# Minibinder variants against a Streptomyces DUF7352 domain-containing protein

The target is a DUF7352 domain-containing protein from Streptomyces.

Target sequence: MVVVADVTGQIFRYEVPVDDRWHEIAGCSTPLHVDCRDPWTVEFWAWQREDLPARRYRVFGTGQPIPDGTHYRGTTIAPGGQLVWHLIEQP

Starting binder sequence: GKYEKDATIKKGGGLRVALIIYKAIKNQSSNASVEVTVTDKNGTETTITASNLKDNSIQKQVLSQASKFEKGDVYTFKVKVGDDEYNIKITIE

Structure prediction before any mutation:
């Protein structure tokens, strides 16, 4: 039997709530694009990769300290322009 | 939204404060001025101003102040925007 690595052919949408908590999301690549159509939720798009384990994501706002050892994944502006969210991954 | 005018948040948080202030200002003219006065448990006041509501400076400064919160503290935010005034009490747990 030949095991074929998951070949990325689909981009899905994922959500991270704006709530000062780390959220686990599995089965996808790192984000390709980050957006925010509702100020309470950051969304990102990524390749579907069911072979990949969960990664931890948290939304931070401009001016909020971000822990060392994390990875920047994108920035988006909430509707109205007053709030800017940064999507951060913790390995 | 679902954010309360008075809230309890954990140290290291602060997005709830930004979202509460966002709710207070989101329907104001983009040219309205904003003044946020933060009063700590000792009565010490810090004042943040912006002359443009689309400027991210209010969020930046509010979240920077929230980084200084300590467990057990109580902060009062007085938000003046346009003709409106809001008073918000935040308790840190």
């Amino acid at each position: 039997m030949v095991v074929v690595a998951d070949v990325t052919g689909q981009i899905f949408r994922y959500e991270v709530p704006v709530d000062d908590r780390w959220h686990e999301i599995a089965g996808c690549s790192t984000p390709l694009h980050v957006d925010c159509r509702d100020p309470w939720t950051v969304e990102f798009w990524a390749w579907q990769r069911e072979d990949l384990p969960a990664r931890r994501y948290r939304v931070f706002g401009t001016g909020q300290p971000i822990p060392d050892g994390t990875h920047y994944r994108g920035t988006t502006i909430a509707p109205g322009g007053q709030l800017v969210w940064h999507l951060i991954e913790q390995p | 939204g679902k954010y309360e005018k008075d809230a309890t948040i954990k140290k290291g948080g602060g997005l709830r404060v930004a979202l509460i202030i966002y709710k207070a200002i989101k329907n104001q003219s983009s040219n309205a001025s904003v003044e946020v006065t933060v009063t700590d448990k000792n009565g010490t006041e810090t004042t943040i101003t912006a002359s443009n509501l689309k400027d991210n400076s209010i969020q930046k400064q509010v979240l920077s102040q929230a980084s200084k919160f300590e467990k057990g503290d109580v902060y009062t935010f007085k938000v003046k925007v346009g003709d409106d005034e809001y008073n918000i009490k935040i308790t840190i747990e």

All structures and outcomes here are computed predictions, not measurements from an assay.

## Helix 1 and the loop before helix 2

Carrying p.Tyr22His, the binder is predicted to be impaired in binding relative to the starting sequence, which remains the working design. Binder Tyr22, in helix 1, rests against target Pro39, Gln82 and Leu83 and hydrogen-bonds to the backbone of target Pro79. With histidine, no reliable bound arrangement emerges. The smaller, more polar ring probably cannot cover the same surface or reach as far.

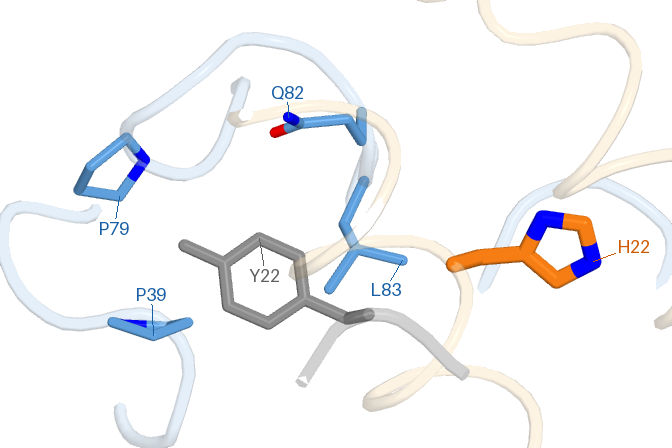
The p.Tyr22His swap overlaid on the earlier pose, with the old side chain in gray, the new one in orange, and target Pro39, Pro79, Gln82 and Leu83 in blue. In every panel, a dashed line is a polar contact in that particular model; a bond that most other predictions lack is treated as absent in the text.

Once p.Tyr3Met + p.Leu19Ile + p.Ser67Trp is introduced, the design becomes a weaker predicted binder, and the swaps are dropped. Binder Tyr3, in strand 1, has no lasting contact with the target. Leu19 in helix 1 meets target Val18, Trp40 and Trp85, while Ser67 in helix 2 meets target Pro65. The variant's placement is uncertain. A β-branched isoleucine or a bulky tryptophan could disturb the fit, but their effects cannot be separated.

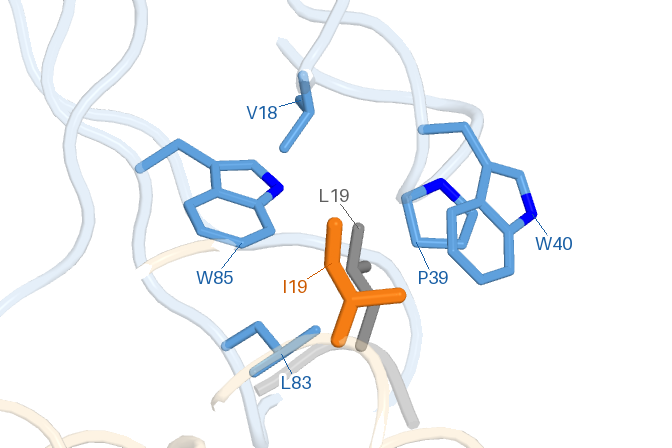
The p.Leu19Ile swap overlaid on the earlier pose, among target Val18, Pro39, Trp40, Leu83 and Trp85.

The binder is altered by p.Leu19Phe. Its predicted grip on the target loosens, so the working design keeps leucine. Phenylalanine preserves the hydrophobic character that suits target Val18, Trp40 and Trp85, yet the variant cannot be positioned with confidence. In this sequence background, the larger, rigid ring may be hard to accommodate.

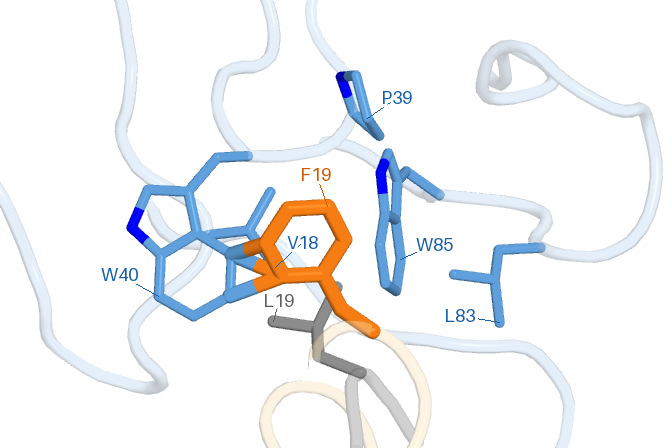
The p.Leu19Phe swap with target Val18, Pro39, Trp40, Leu83 and Trp85.

The p.Asn56Leu variant looks, in prediction, like a worse binder than the working design and is set aside. Binder Asn56, in the loop before helix 2, lies against target Thr62 and Val84 and hydrogen-bonds to the threonine. Leucine is similar in size, but its side chain cannot make that bond. This may be why no well-defined complex results.

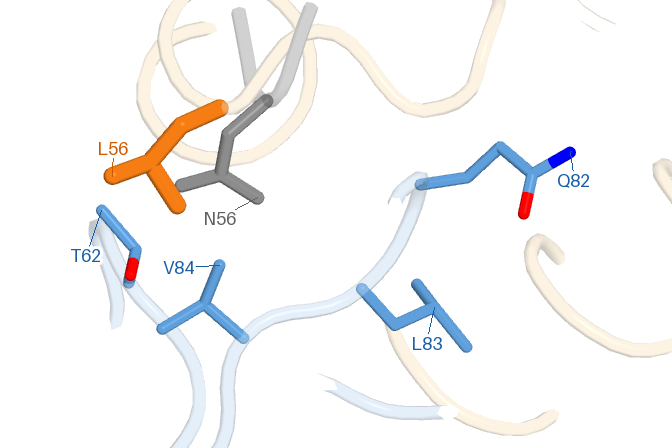
The p.Asn56Leu swap superimposed on the earlier pose, near target Thr62, Gln82, Leu83 and Val84.

Next to the working design, the p.Tyr22Asn variant is predicted to bind the target worse, so tyrosine stays. The variant's position on the target is unresolved. Asparagine can form hydrogen bonds, but it is probably too short to reach the backbone of target Pro79, and it has no ring to lay against target Pro39 and Leu83. Together with the histidine result, this suggests that polarity alone is not enough here.

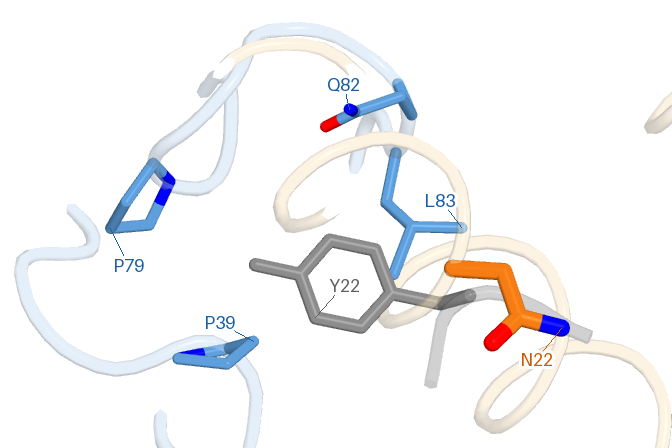
The p.Tyr22Asn swap overlaid on the earlier pose, beside target Pro39, Pro79, Gln82 and Leu83.

The swap p.Leu15Ser appears detrimental to predicted binding and is not kept. Binder Leu15, in helix 1, nestles among target Val18, Asp20, Gln64 and Trp85, and its backbone hydrogen-bonds to that aspartate. Serine could in principle keep a backbone bond, so the missing hydrophobic bulk is the likelier cause. The variant's modelled complex is too uncertain to confirm this.

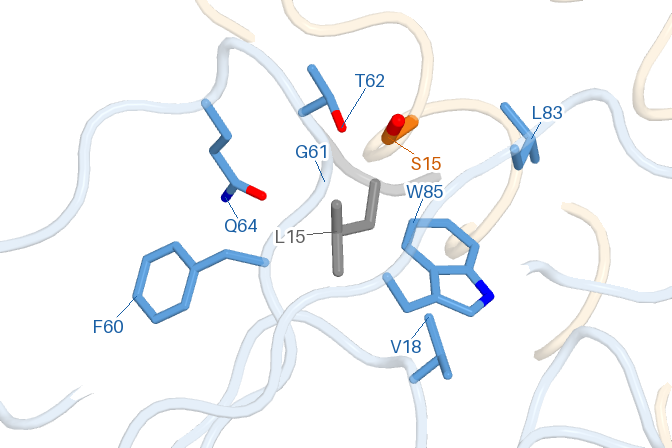
The p.Leu15Ser swap with surrounding target residues, including Val18, Gln64, Leu83 and Trp85.

## The target-facing sides of both helices

Carrying p.Ser64Gln, the binder is greatly improved in predicted binding and becomes the working design. Binder Ser64, in helix 2, only grazes target Gly63. Glutamine packs against that glycine, and binder Lys60 now does too. Glycine leaves the target's backbone exposed, and a longer side chain plausibly spans a gap that serine leaves open.

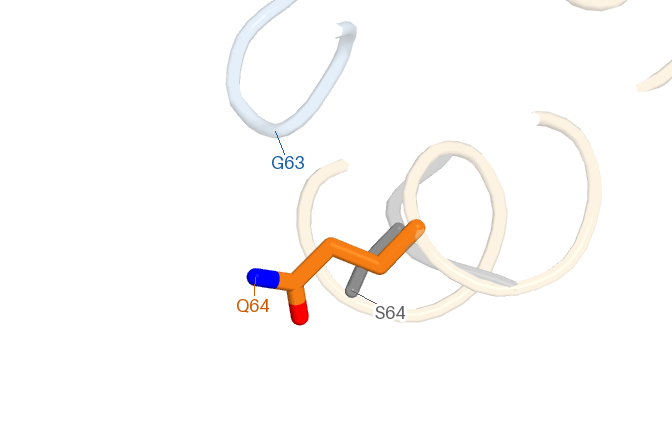
The binder's p.Ser64Gln swap beside target Gly63.

Once p.Leu19Ala is introduced, the design becomes a far weaker predicted binder, and leucine is retained. In the current working design, binder Leu19 contacts target Pro39 and Trp85. Alanine touches target Pro39 and Trp40 instead, and the binder shifts. Binder Arg16 gains hydrogen bonds to the backbones of target Val18 and Trp40, but binder Tyr22 leaves target Pro39 and binder Asn56 loses its bond to target Thr62. Bulk at position 19 seems to help seat the whole interface.

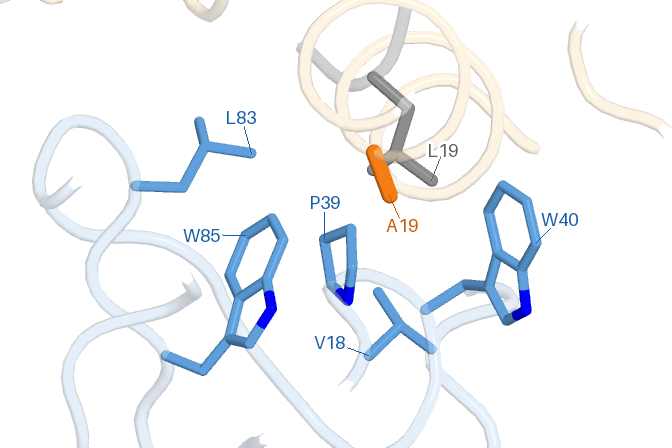
The p.Leu19Ala swap among target Val18, Pro39, Trp40, Leu83 and Trp85.

The binder is altered by p.Ser67Val. Its modelled grip loosens sharply, and the working design stands. Binder Ser67 sits against target Pro65, whereas the valine variant finds no dependable placement. A hydrophobic group might seem a good partner for proline, but valine is wider than serine and may crowd this close approach of helix 2.

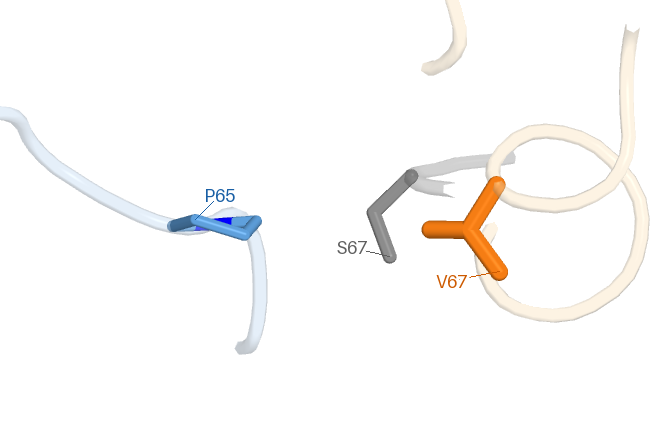
The p.Ser67Val swap next to target Pro65.

## The loops and their neighboring helices

The p.Gly12Ile + p.Gly13Tyr + p.Ala18Ile variant looks like a far worse binder than the working design in the prediction, and is discarded. Binder loop residues Gly12 and Gly13 both skim target Asp20, while Ala18 in helix 1 just reaches target Leu83. With all three enlarged, no clear binding mode is found. Crowding or lost glycine flexibility could be responsible, and no single swap can be blamed.

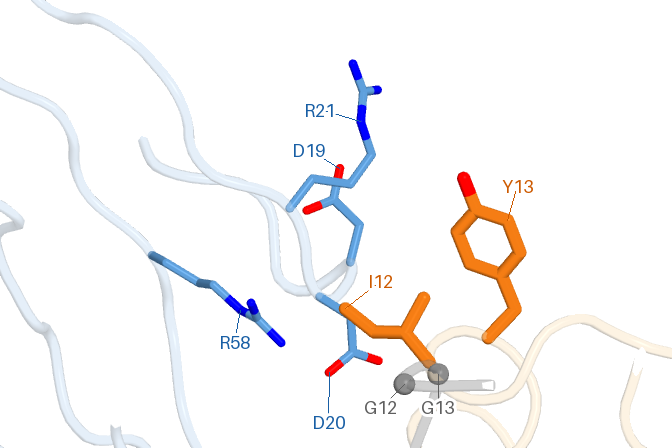
The p.Gly12Ile + p.Gly13Tyr swaps overlaid on the earlier pose, near target Asp19, Asp20, Arg21 and Arg58.

Next to the working design, the p.Ala18Gly + p.Asn56Asp + p.Gln59Val variant is expected to bind far worse and is not carried forward. Binder Gln59, in helix 2, lies against target Leu83 and Val84 and hydrogen-bonds to the latter's backbone, which a valine side chain cannot do. Glycine at binder position 18 may destabilize helix 1, and aspartate brings a charge beside target Thr62. The variant has no trustworthy pose, and this design alone cannot distinguish these effects.

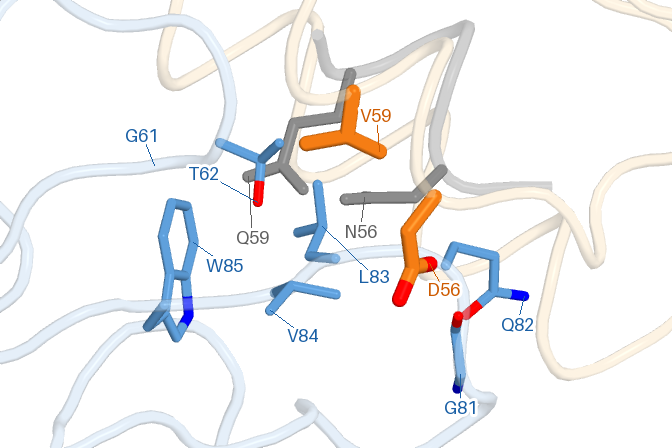
The p.Asn56Asp + p.Gln59Val swaps superimposed on the earlier pose, with target residues including Gly61, Thr62, Leu83 and Val84.

On its own, p.Asn56Asp appears beneficial to predicted binding and joins the working design. Aspartate keeps asparagine's hydrogen bond to target Thr62 and its packing with Thr62 and Val84. Nearby, binder Leu53 gains a backbone hydrogen bond to target Gln82, binder Gln59 trades packing against target Val84 for Gly61, and binder Lys54 leaves target Gly81. The carboxylate may be a better acceptor for the threonine. The preceding loss therefore probably involves p.Ala18Gly, p.Gln59Val or both.

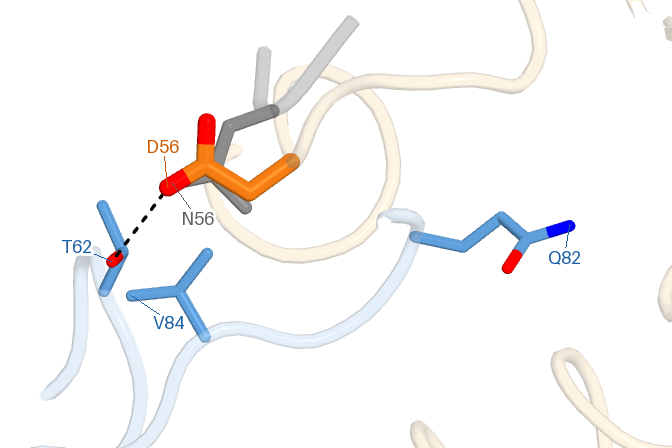
The p.Asn56Asp swap with target Thr62, Gln82 and Val84.

Carrying p.Gly13Glu, the binder is about unchanged in predicted binding, so the working design keeps glycine. Where binder Gly13 only brushes target Asp20, glutamate forms a salt bridge with target Arg21. A like-charge approach between binder Lys10 and that arginine disappears, as does the backbone bond from binder Leu53 to target Gln82. These changes may offset each other, or a salt bridge at the rim may simply be worth little.

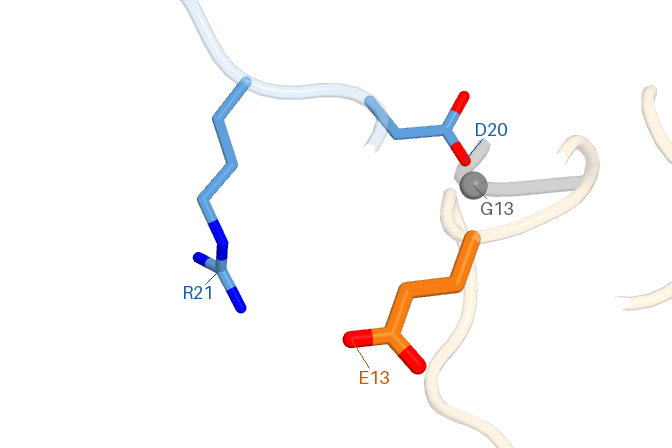
The p.Gly13Glu swap beside target Asp20 and Arg21.

Once p.Gly13Glu + p.Leu19Phe + p.Gln28Tyr is introduced, the design becomes a tighter predicted binder, and all three swaps enter the working design. Binder Phe19 keeps leucine's contacts with target Pro39, Trp40 and Trp85 and adds Val18 and Leu83. Binder Glu13 now only grazes target Asp20 and Arg21, and loop position 28 makes no persistent contact before or after. Binder Lys10 again avoids target Arg21, while the hydrogen bonds from binder Tyr22 and Leu53 are lost.

Fuller coverage of the hydrophobic patch is a plausible explanation, but p.Leu19Phe alone scores worse in the starting sequence. Its effect may depend on the accompanying swaps or on binder Gln64 and Asp56, so the gain belongs to the combination.

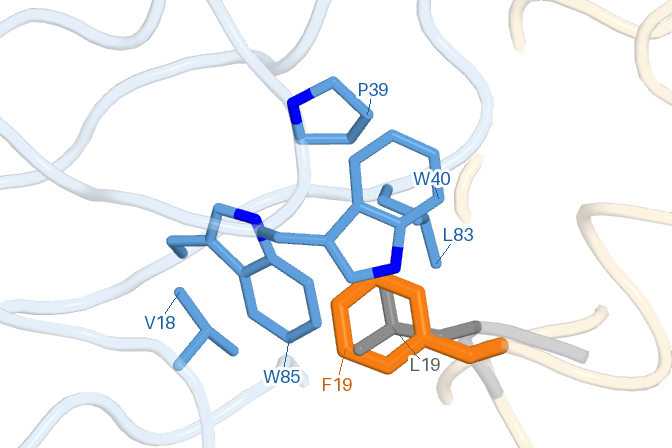
The p.Leu19Phe swap in this design, among target Val18, Pro39, Trp40, Leu83 and Trp85.

## Helix 2 along the target's Thr62 to Pro65 loop

The binder is altered by p.Asp55Gln + p.Lys60Leu + p.Ser67Phe. Its computed grip is greatly loosened, and the swaps are rejected. Binder loop position 55 loses its faint contact with target Gly81 and Gln82. Binder Lys60 lies along target Thr62 and Gly63, whereas leucine merely brushes target Trp40, and binder Phe67 gives up serine's contact with target Pro65. The whole binder shifts, gaining contacts around target Arg21 but pulling its Leu15 off target Val18 and Gln64, and its Phe19 off target Pro39. Helix 2 may no longer fit, though no swap is isolated.

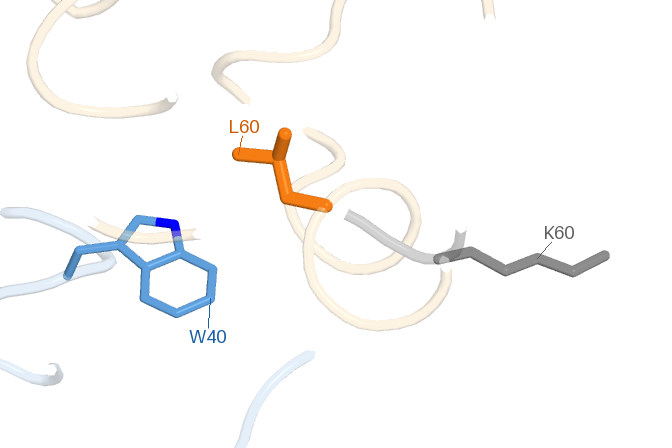
The p.Lys60Leu swap near target Trp40, with the old binder overlaid on the new pose.

The p.Phe19Leu + p.Lys60Arg + p.Gln64Ile variant looks like a much worse predicted binder than the working design, which is retained. It removes the ring from the hydrophobic patch around target Trp85 and changes both binder residues that rest on target Gly63. No convincing complex is obtained. Losing binder Gln64 is a reasonable suspect given its earlier effect, but the other swaps may matter as much.

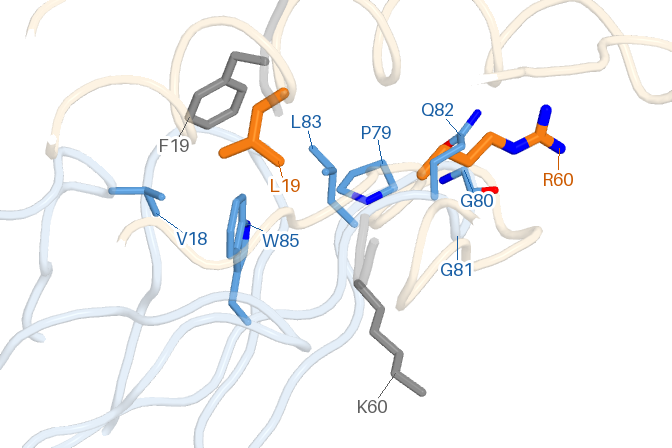
The p.Phe19Leu + p.Lys60Arg swaps overlaid on the earlier pose, with target residues including Val18, Gln82, Leu83 and Trp85.

## The whole interface

The best design overall carries p.Gly13Glu + p.Leu19Phe + p.Gln28Tyr + p.Asn56Asp + p.Ser64Gln and is predicted to bind far better than the start, with a confidently modelled interface.

Final binder sequence: GKYEKDATIKKGEGLRVAFIIYKAIKNYSSNASVEVTVTDKNGTETTITASNLKDDSIQKQVLQQASKFEKGDVYTFKVKVGDDEYNIKITIE

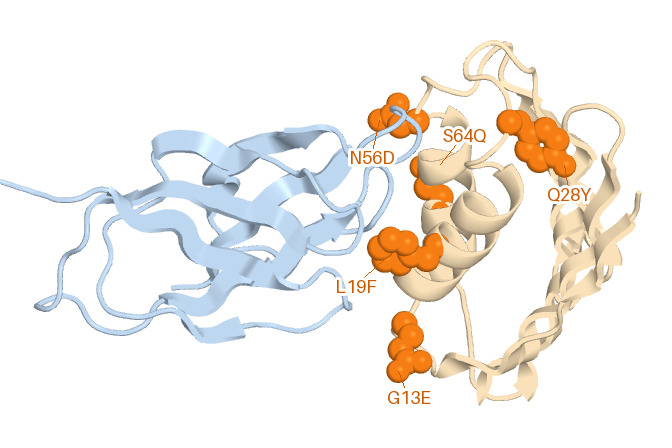
The final complex, with the target in pale blue, the binder in pale orange and the side chains that differ from the start as orange spheres.

On binder helix 1, the predictions favor large side chains covering the target's hydrophobic surface: leucine at 15 against target Val18 and Trp85, and tyrosine at 22 against target Pro39, Trp40 and Leu83. Position 19 calls for hydrophobic bulk, with phenylalanine favored over leucine only in the final combination. Alanine at 19 and smaller polar residues at 15 or 22 are disfavored.

On the other side of the interface, the predictions favor polar side chains that fit closely along the target. Binder position 56 does best with aspartate bonding to target Thr62, and position 64 with glutamine reaching target Gly63. Binder Ser67 suits target Pro65, and every design that enlarges it fares worse, although only valine is tested alone. Binder Gln59, which bonds to the backbone of target Val84, and Lys60 look worth keeping, as do the small residues at 12 and 18, but that evidence comes only from combined swaps. Binder Leu63 also packs against the target and is untested.

Overall, the predictions show no net gain from the salt bridge to target Arg21, and they argue against replacing the polar contacts in and before helix 2 with hydrophobic ones.